# Editing a minibinder against a UspA domain

The target was a UspA domain-containing protein from Pseudomonadota, and the sequence used may represent just one domain of it.

Target sequence: MKVLLAVDGSEYSLDAARFLLEHLDWASARPAVELVTVHPPVPRLPGMGKVVGKAQIERYYADEGAVQLAGAKKLLERAGLNYTARVLIGPIAETLVAHAKSTRCDLILVGNRGMSAAASMLLGSVATKVLHLSAVPVLLVK

The site lay along the edge of the target's last β-strand, flanked by hydrophobic side chains from neighboring helices. The binder was a 79-residue miniprotein.

Starting design: QTEEEREAIAKEGEELLKKASPQEKKEERELMKKFPDFKNVDTMIDEDEEYYYLYLIYKDVKNGKEFYLAVKFTIPKNN

Here is the predicted structure of the unmutated complex.
């Protein structure tokens, strides 16, 4: 079984990782984990190309991604799970679902900090899009 | 929005589930064996021109945190 674990550096995303480790019995076949963080593209502002170069933007994504992945990496390594970690750039839900498909994941786990539609747990913007787009089951941490 | 609407959606969902593929039903059963503490709490239905999309929403609460598992069935519309 291969699981896409989406993290954003929040305690909610770490709770998704802990849930995976504590509540799934993989004794006969340990899960492979595709650990990802998705950063939205930086908005393009007038004059931005003159001040902030492409290499600086790419470094920003890499530095932010490393911070967001760090906690989950620790948890997975302590549990001895095989994982691949990636920083992806794009629209969050579309990028997660496309990556899950291309890497043949069986389940998507998302920690969703700040689901503003948490007053309606089924209408959070990213979570709702993932549910609509995904061909695999989705586990959400609130 | 209303309790009546949610009850109607749940009833429609039960009828749609009868039409879901045996393979998707098997996959759901195998998945729920891995998540035995999750209980069905909601049903959502969406559609396009060719398909109904039935979502069964399962919930578990551990250490004061809420976990939701959503399972999707894709059901061809019949004429």
């Amino acid at each position: 079984m291969k699981v896409l674990l989406a993290v954003d550096g929040s305690e909610y995303s770490l709770d998704a990782a802990r849930f995976l480790l504590e509540h799934l019995d993989w004794a006969s076949a340990r899960p492979a984990v595709e650990l990802v963080t998705v950063h939205p593209p930086v908005p393009r502002l007038p004059g931005m190309g003159k001040v902030v170069g492409k290499a600086q933007i790419e470094r920003y994504y890499a530095d932010e991604g490393a911070v967001q992945l760090a906690g989950a990496k620790k948890l997975l390594e302590r549990a001895g799970l095989n994982y691949t970690a990636r920083v992806l750039i794009g629209p969050i839900a579309e990028t997660l679902v496309a990556h899950a498909k291309s890497t043949r994941c069986d389940l998507i786990l998302v920690g969703n900090r700040g689901m503003s539609a948490a007053a309606s747990m089924l209408l959070g913007s990213v979570a709702t899009k993932v549910l609509h787009l995904s061909a695999v089951p989705v586990l959400l941490v609130k | 929005q209303t309790e009546e609407e949610r009850e109607a959606i749940a009833k429609e969902g039960e009828e749609l589930l009868k039409k879901a593929s045996p393979q998707e039903k098997k996959e759901e059963r195998e998945l729920m064996k891995k998540f035995p503490d999750f209980k069905n709490v909601d049903t959502m239905i969406d559609e396009d021109e060719e398909y109904y999309y039935l979502y069964l929403i399962y919930k578990d609460v551990k250490n004061g945190k809420e976990f939701y598992l959503a399972v999707k069935f894709t059901i061809p519309k019949n004429n």

All complexes described here were modelled, so both structures and outcomes were predictions rather than measurements.

Initially, the binder's third strand paired with that edge, its E66, Y68 and A70 making backbone hydrogen bonds to target K142, L140 and V138, respectively. Between them, binder F67 rested against target F19 and V141, and binder L69 against target L139. From a binder loop, F35 and F38 also converged on target F19.

Each mutant was built on, and compared with, the working design, meaning the best one up to that point. Edited positions always belong to the binder.

## Mutant 1

K34→Y + F67→Y + Y68→F was predicted to be roughly harmless, and the starting design stayed in place. In the second helix, Y34 settled against target M1 and A29. Y67 kept the partners of the original phenylalanine, while F68 left target M121 for K142 and preserved its backbone bond. Contacts shifted without any clear net benefit.

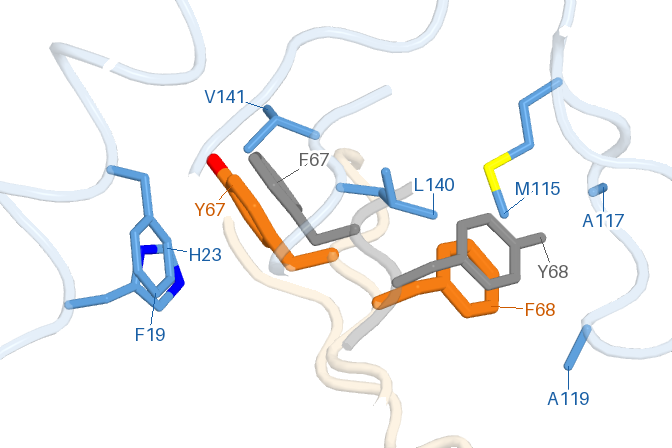
Y68→F and F67→Y near target F19, L140 and V141, with old side chains in gray, new ones in orange and target residues in blue. Only one of the repeated predictions is pictured each time, with dashes for its possible hydrogen bonds; the discussion ignores those that don't recur across predictions.

## Mutant 2

With I9→A + Y68→R + A70→F, the modelled interface improved greatly, and this became the working design. A70 had offered only a methyl group to target L131, whereas F70 spanned target L131 and L140 and retained the backbone bond to target V138. R68 still lay against target M121, and position 9, in the first helix, made no lasting contact before or after. Better filling of a hydrophobic patch by F70 seemed the likeliest explanation, although that edit was not isolated.

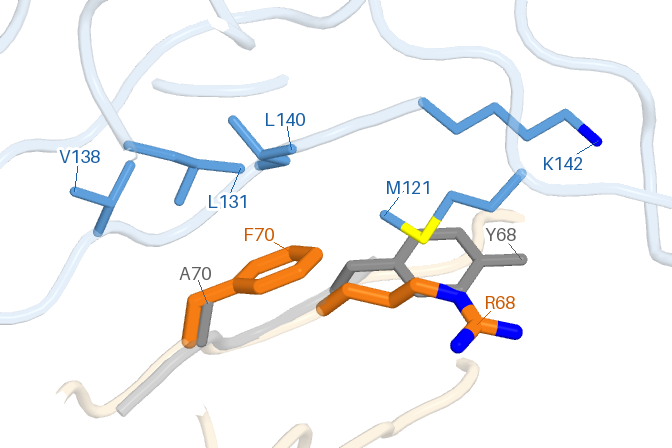
Y68→R and A70→F beside target M121, L131, V138 and L140.

## Mutant 3

The calculation strongly disfavored F38→Y + E66→D + L69→T. The binder could no longer be placed reliably, so its new contacts were unknown. Both F38 and L69 had covered target L139, and bringing hydroxyl groups into that nonpolar cluster may have been costly. Shortening E66, which had lain along target K142, could also have contributed.

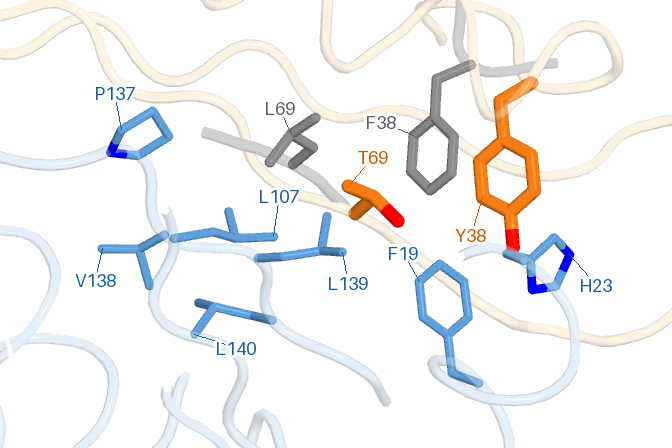
L69→T and F38→Y with target F19, L107 and L139.

## Mutant 4

E14→R + R68→Y + F70→P was inferior by the score. P70 still touched target L131 and L140 but lost the backbone bond to target V138, as expected of a residue with no amide hydrogen. That interruption probably outweighed the added contacts of Y68 with target A118 and K142. Position 14 remained outside the interface.

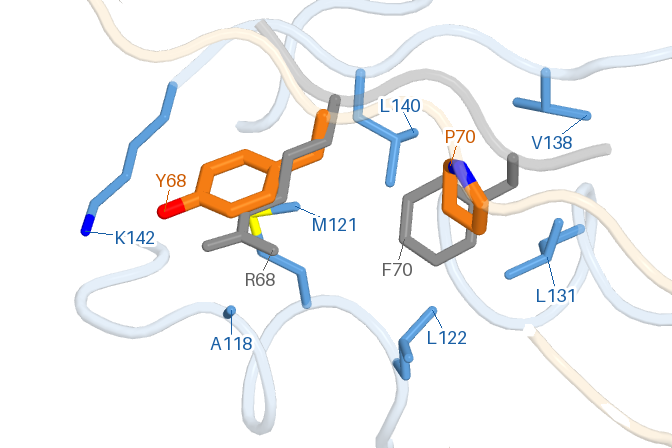
R68→Y and F70→P alongside target M121, L131, V138 and L140.

## Mutant 5

The predicted effect of E7→K + F67→Y + R68→F was negative. Y67 stayed against target F19 and V141, F68 met target M115 as well as M121, and position 7 never engaged the target. These contacts did not explain the decline, particularly as Y67 and F68 had been tolerated in mutant 1.

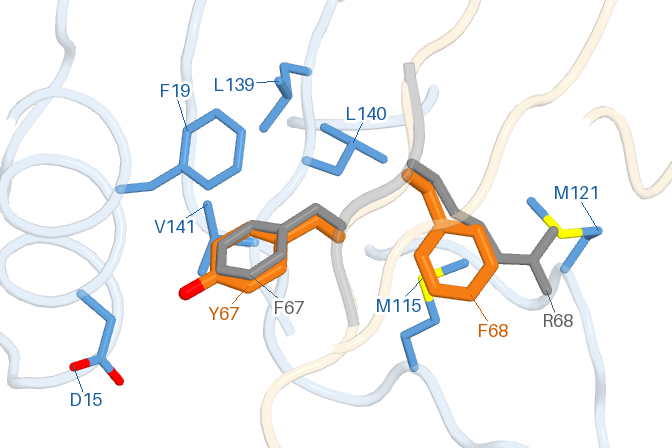
F67→Y and R68→F near target F19, M115, M121 and V141.

## Mutant 6

K65→R + R68→F + K72→F was predicted to be very harmful. R65 preserved the salt bridge to target D15, and F68 kept the strand pairing. K72, however, had hydrogen-bonded to the backbone of target L131, H132 and S134, where a helix ends and leaves carbonyl oxygens available. F72 found nonpolar contacts nearby but had no side-chain donor to offer. Losing this cap was a plausible cause, though binder Y55 also parted from target L131.

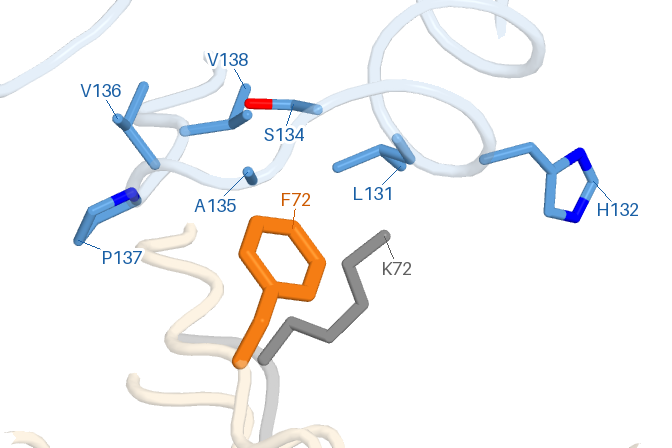
K72→F with target L131, H132, S134 and P137.

## Mutant 7

After K62→Y + N63→S + F67→Q, the modelled interface deteriorated. Y62 gave up the contact with target H23, and S63 lacked the hydrogen bond to target E22. Q67 remained beside target F19 and V141, where a polar amide presumably fitted less well than a phenyl ring. Binder K65 also lost its salt bridge, so the cost may have been shared.

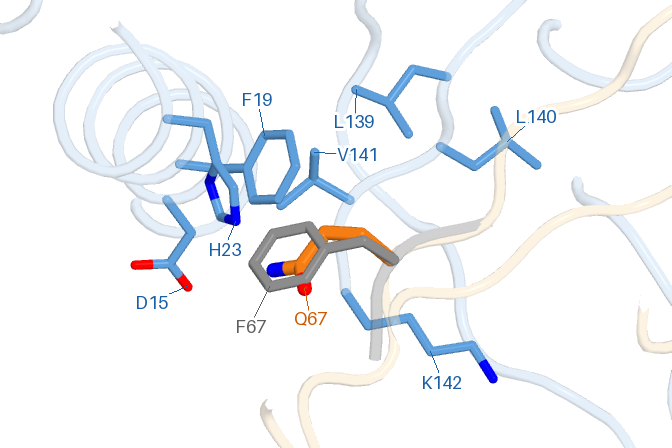
F67→Q among target D15, F19, H23 and V141.

## Mutant 8

D60→S + N63→D + R68→P was disfavored by the calculation. S60 lost a glancing contact with target H23, and the hydrogen bond from position 63 moved from target E22 to H23. P68 retained a backbone bond to target L140, but proline can only accept such bonds and generally suits strands poorly. Binder F35 also separated from target F19, and binder F38 from target L139, suggesting a looser hydrophobic cluster.

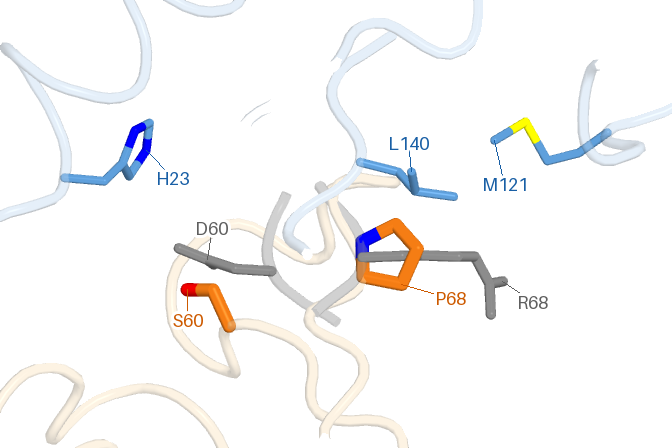
R68→P and D60→S with target H23, M121 and L140.

## Mutant 9

Y55→F + D60→L + R68→Y had an essentially neutral predicted effect and was not carried forward. In the second strand, F55 stayed against target L131 without the tyrosine's hydrogen bond, while L60 only grazed target F19 and H23. Y68 exchanged target M121 for K142 and remained paired. The Y55 hydroxyl therefore appeared dispensable in this combination.

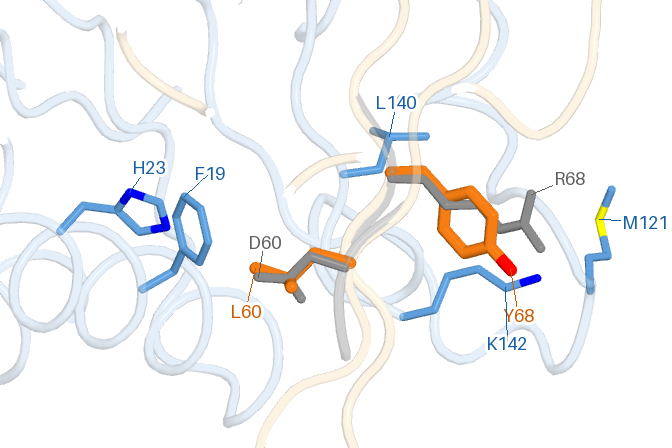
R68→Y and D60→L near target F19, H23, L140 and K142.

## Mutant 10

By the score, F35→I + R68→I + K72→L was far inferior. I35 met target W26 in place of F19 and L107, and I68 kept its backbone bond while turning to target K142. L72 merely brushed target S134, leaving the helix end without the lysine's hydrogen bonds. This echoed mutant 6, although removal of the F35 ring could have mattered as much.

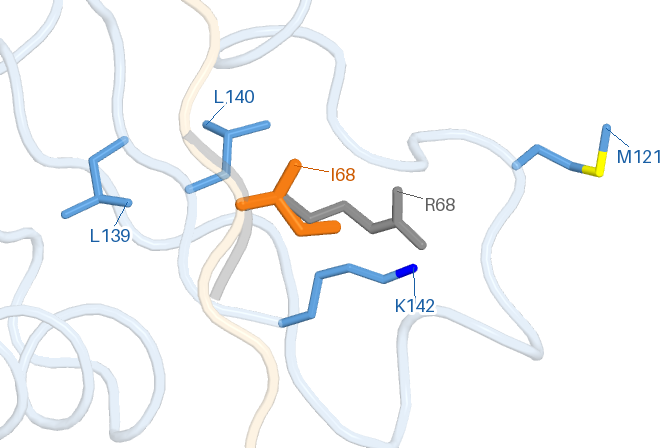
R68→I beside target M121, L140 and K142.

## Mutant 11

For F38→Y + Y55→L + L69→V, the predicted effect was strongly negative, and no trustworthy binding arrangement emerged. Valine is hydrophobic but shorter than leucine, so it may have covered target L139 poorly. As in mutant 3, however, F38→Y came with it, and here the Y55 ring beside target L131 was removed too.

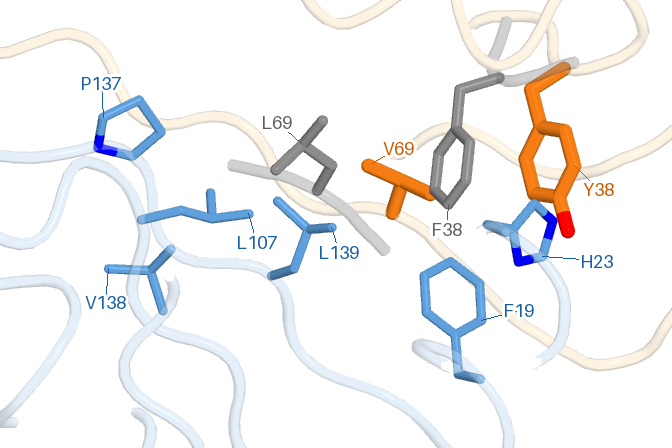
L69→V and F38→Y with target F19, L107 and L139.

## Mutant 12

K34→S + F70→I + V71→L was predicted to be harmful. S34 had only a weak hold on target M1, whereas L71 drew closer to target P137. I70 kept the same partners as F70, but binder Y55 lost touch with target L131. The smaller, branched isoleucine may have filled this patch less completely than the ring.

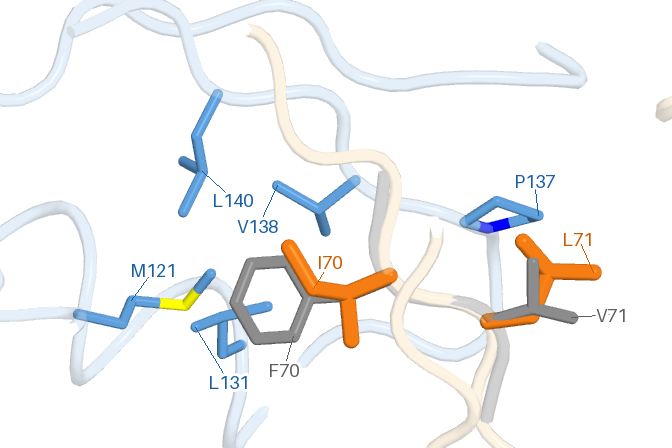
F70→I and V71→L near target L131, P137 and L140.

## Mutant 13

R68→Q + L69→E + K72→L was heavily disfavored by the calculation. The complex was too uncertain for its contacts to be read. In the previous arrangement, E69 would have pressed a carboxylate against nonpolar target L139, and L72 could not have capped the target helix. Either might have accounted for the result.

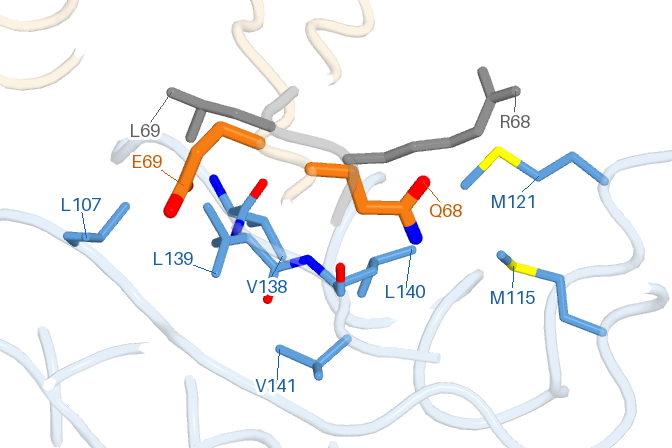
R68→Q and L69→E overlaid on the working design's pose, with target M121, L139 and L140.

## Mutant 14

E12→R + M44→R + D60→L was predicted to be helpful, and it became the working design. Positions 12 and 44, in the first helix and first strand, had no persistent target contact before or after. L60 skimmed target F19 where D60 had skimmed target H23, and binder Y55 left target L131. The contacts offered little explanation. The edits made the binder more positive, which might have mattered, but D60→L had also appeared in neutral mutant 9, and no edit could be credited alone.

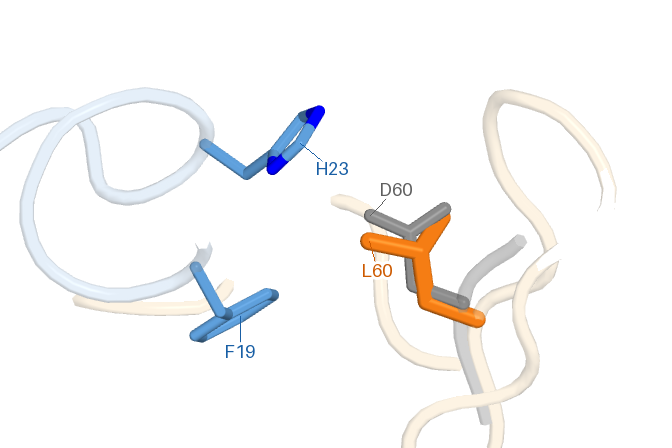
D60→L beside target F19 and H23.

## Mutant 15

With K62→Q + K65→Q + L69→N, the modelled interface deteriorated sharply, leaving the binder's position unresolved. K62 had leaned on target H23, and K65 had paired with target D15 through a charge that glutamine lacks. N69 again offered a polar group to target L139, a plausible but unisolated cause.

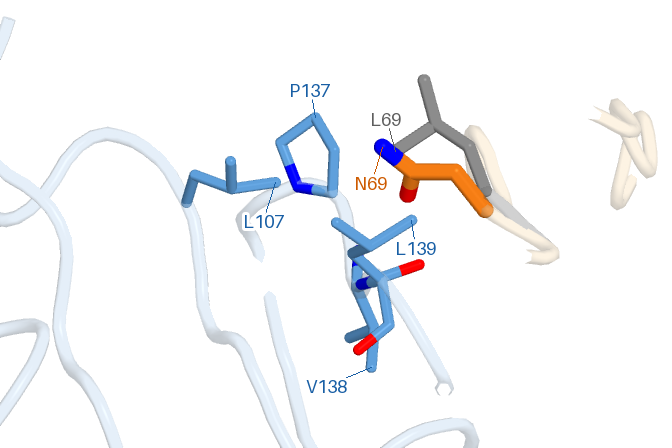
L69→N superimposed on the working design's pose, with target L107, P137 and L139.

## Mutant 16

L60→Y + F67→V + L69→H proved far inferior by the score and gave no dependable model of the complex. Position 60 had been peripheral, but F67 and L69 had together covered target F19, L139 and V141. Shrinking one and making the other more polar probably disrupted that surface.

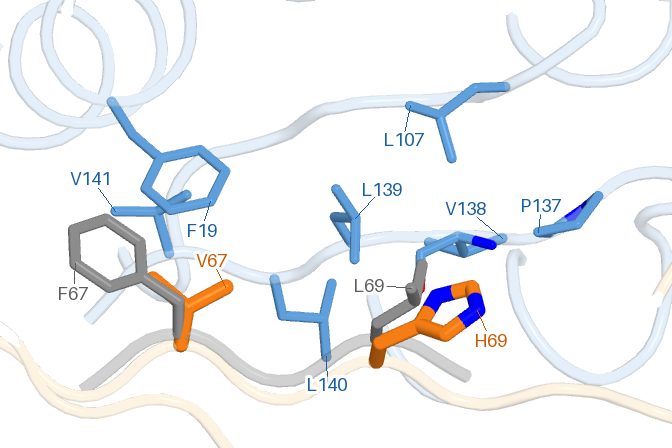
F67→V and L69→H among target F19, L139 and V141.

## The final design

Mutant 14 was the best overall and was predicted to be far superior to the start. It carried I9→A + Y68→R + A70→F from mutant 2, together with E12→R + M44→R + D60→L.

Final sequence: QTEEEREAAAKRGEELLKKASPQEKKEERELMKKFPDFKNVDTRIDEDEEYYYLYLIYKLVKNGKEFRLFVKFTIPKNN

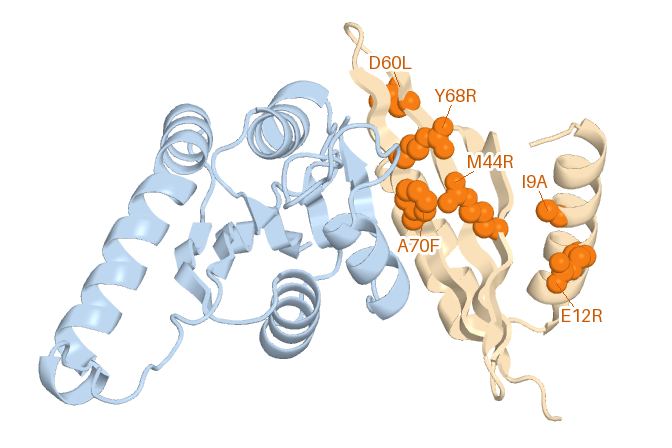
The final complex, with the target in pale blue, the binder in pale orange and side chains that differ from the start as orange spheres.

## What this target wanted from a binder

The predictions favored an unbroken edge strand, with binder positions 66, 68 and 70 paired to target K142, L140 and V138. Both mutants that put proline in this strand were disfavored, although position 68 otherwise stayed paired with several different side chains.

On one face, they favored binder F35, F38, F67 and L69 gathered over target F19, L107, L139 and V141. Leucine at 69 looked especially worth keeping, since every mutant replacing it lost a reliable pose, albeit always alongside other edits. On the other face, they favored a large hydrophobic group at binder position 70, with phenylalanine bridging target L131 and L140.

At the strand's ends, the preferred designs kept a positive charge at binder position 65 for target D15, and binder K72 for the backbone of target L131, H132 and S134. The calculations argued against making that lysine hydrophobic, and against smaller, strongly polar or charged side chains in the central hydrophobic cluster.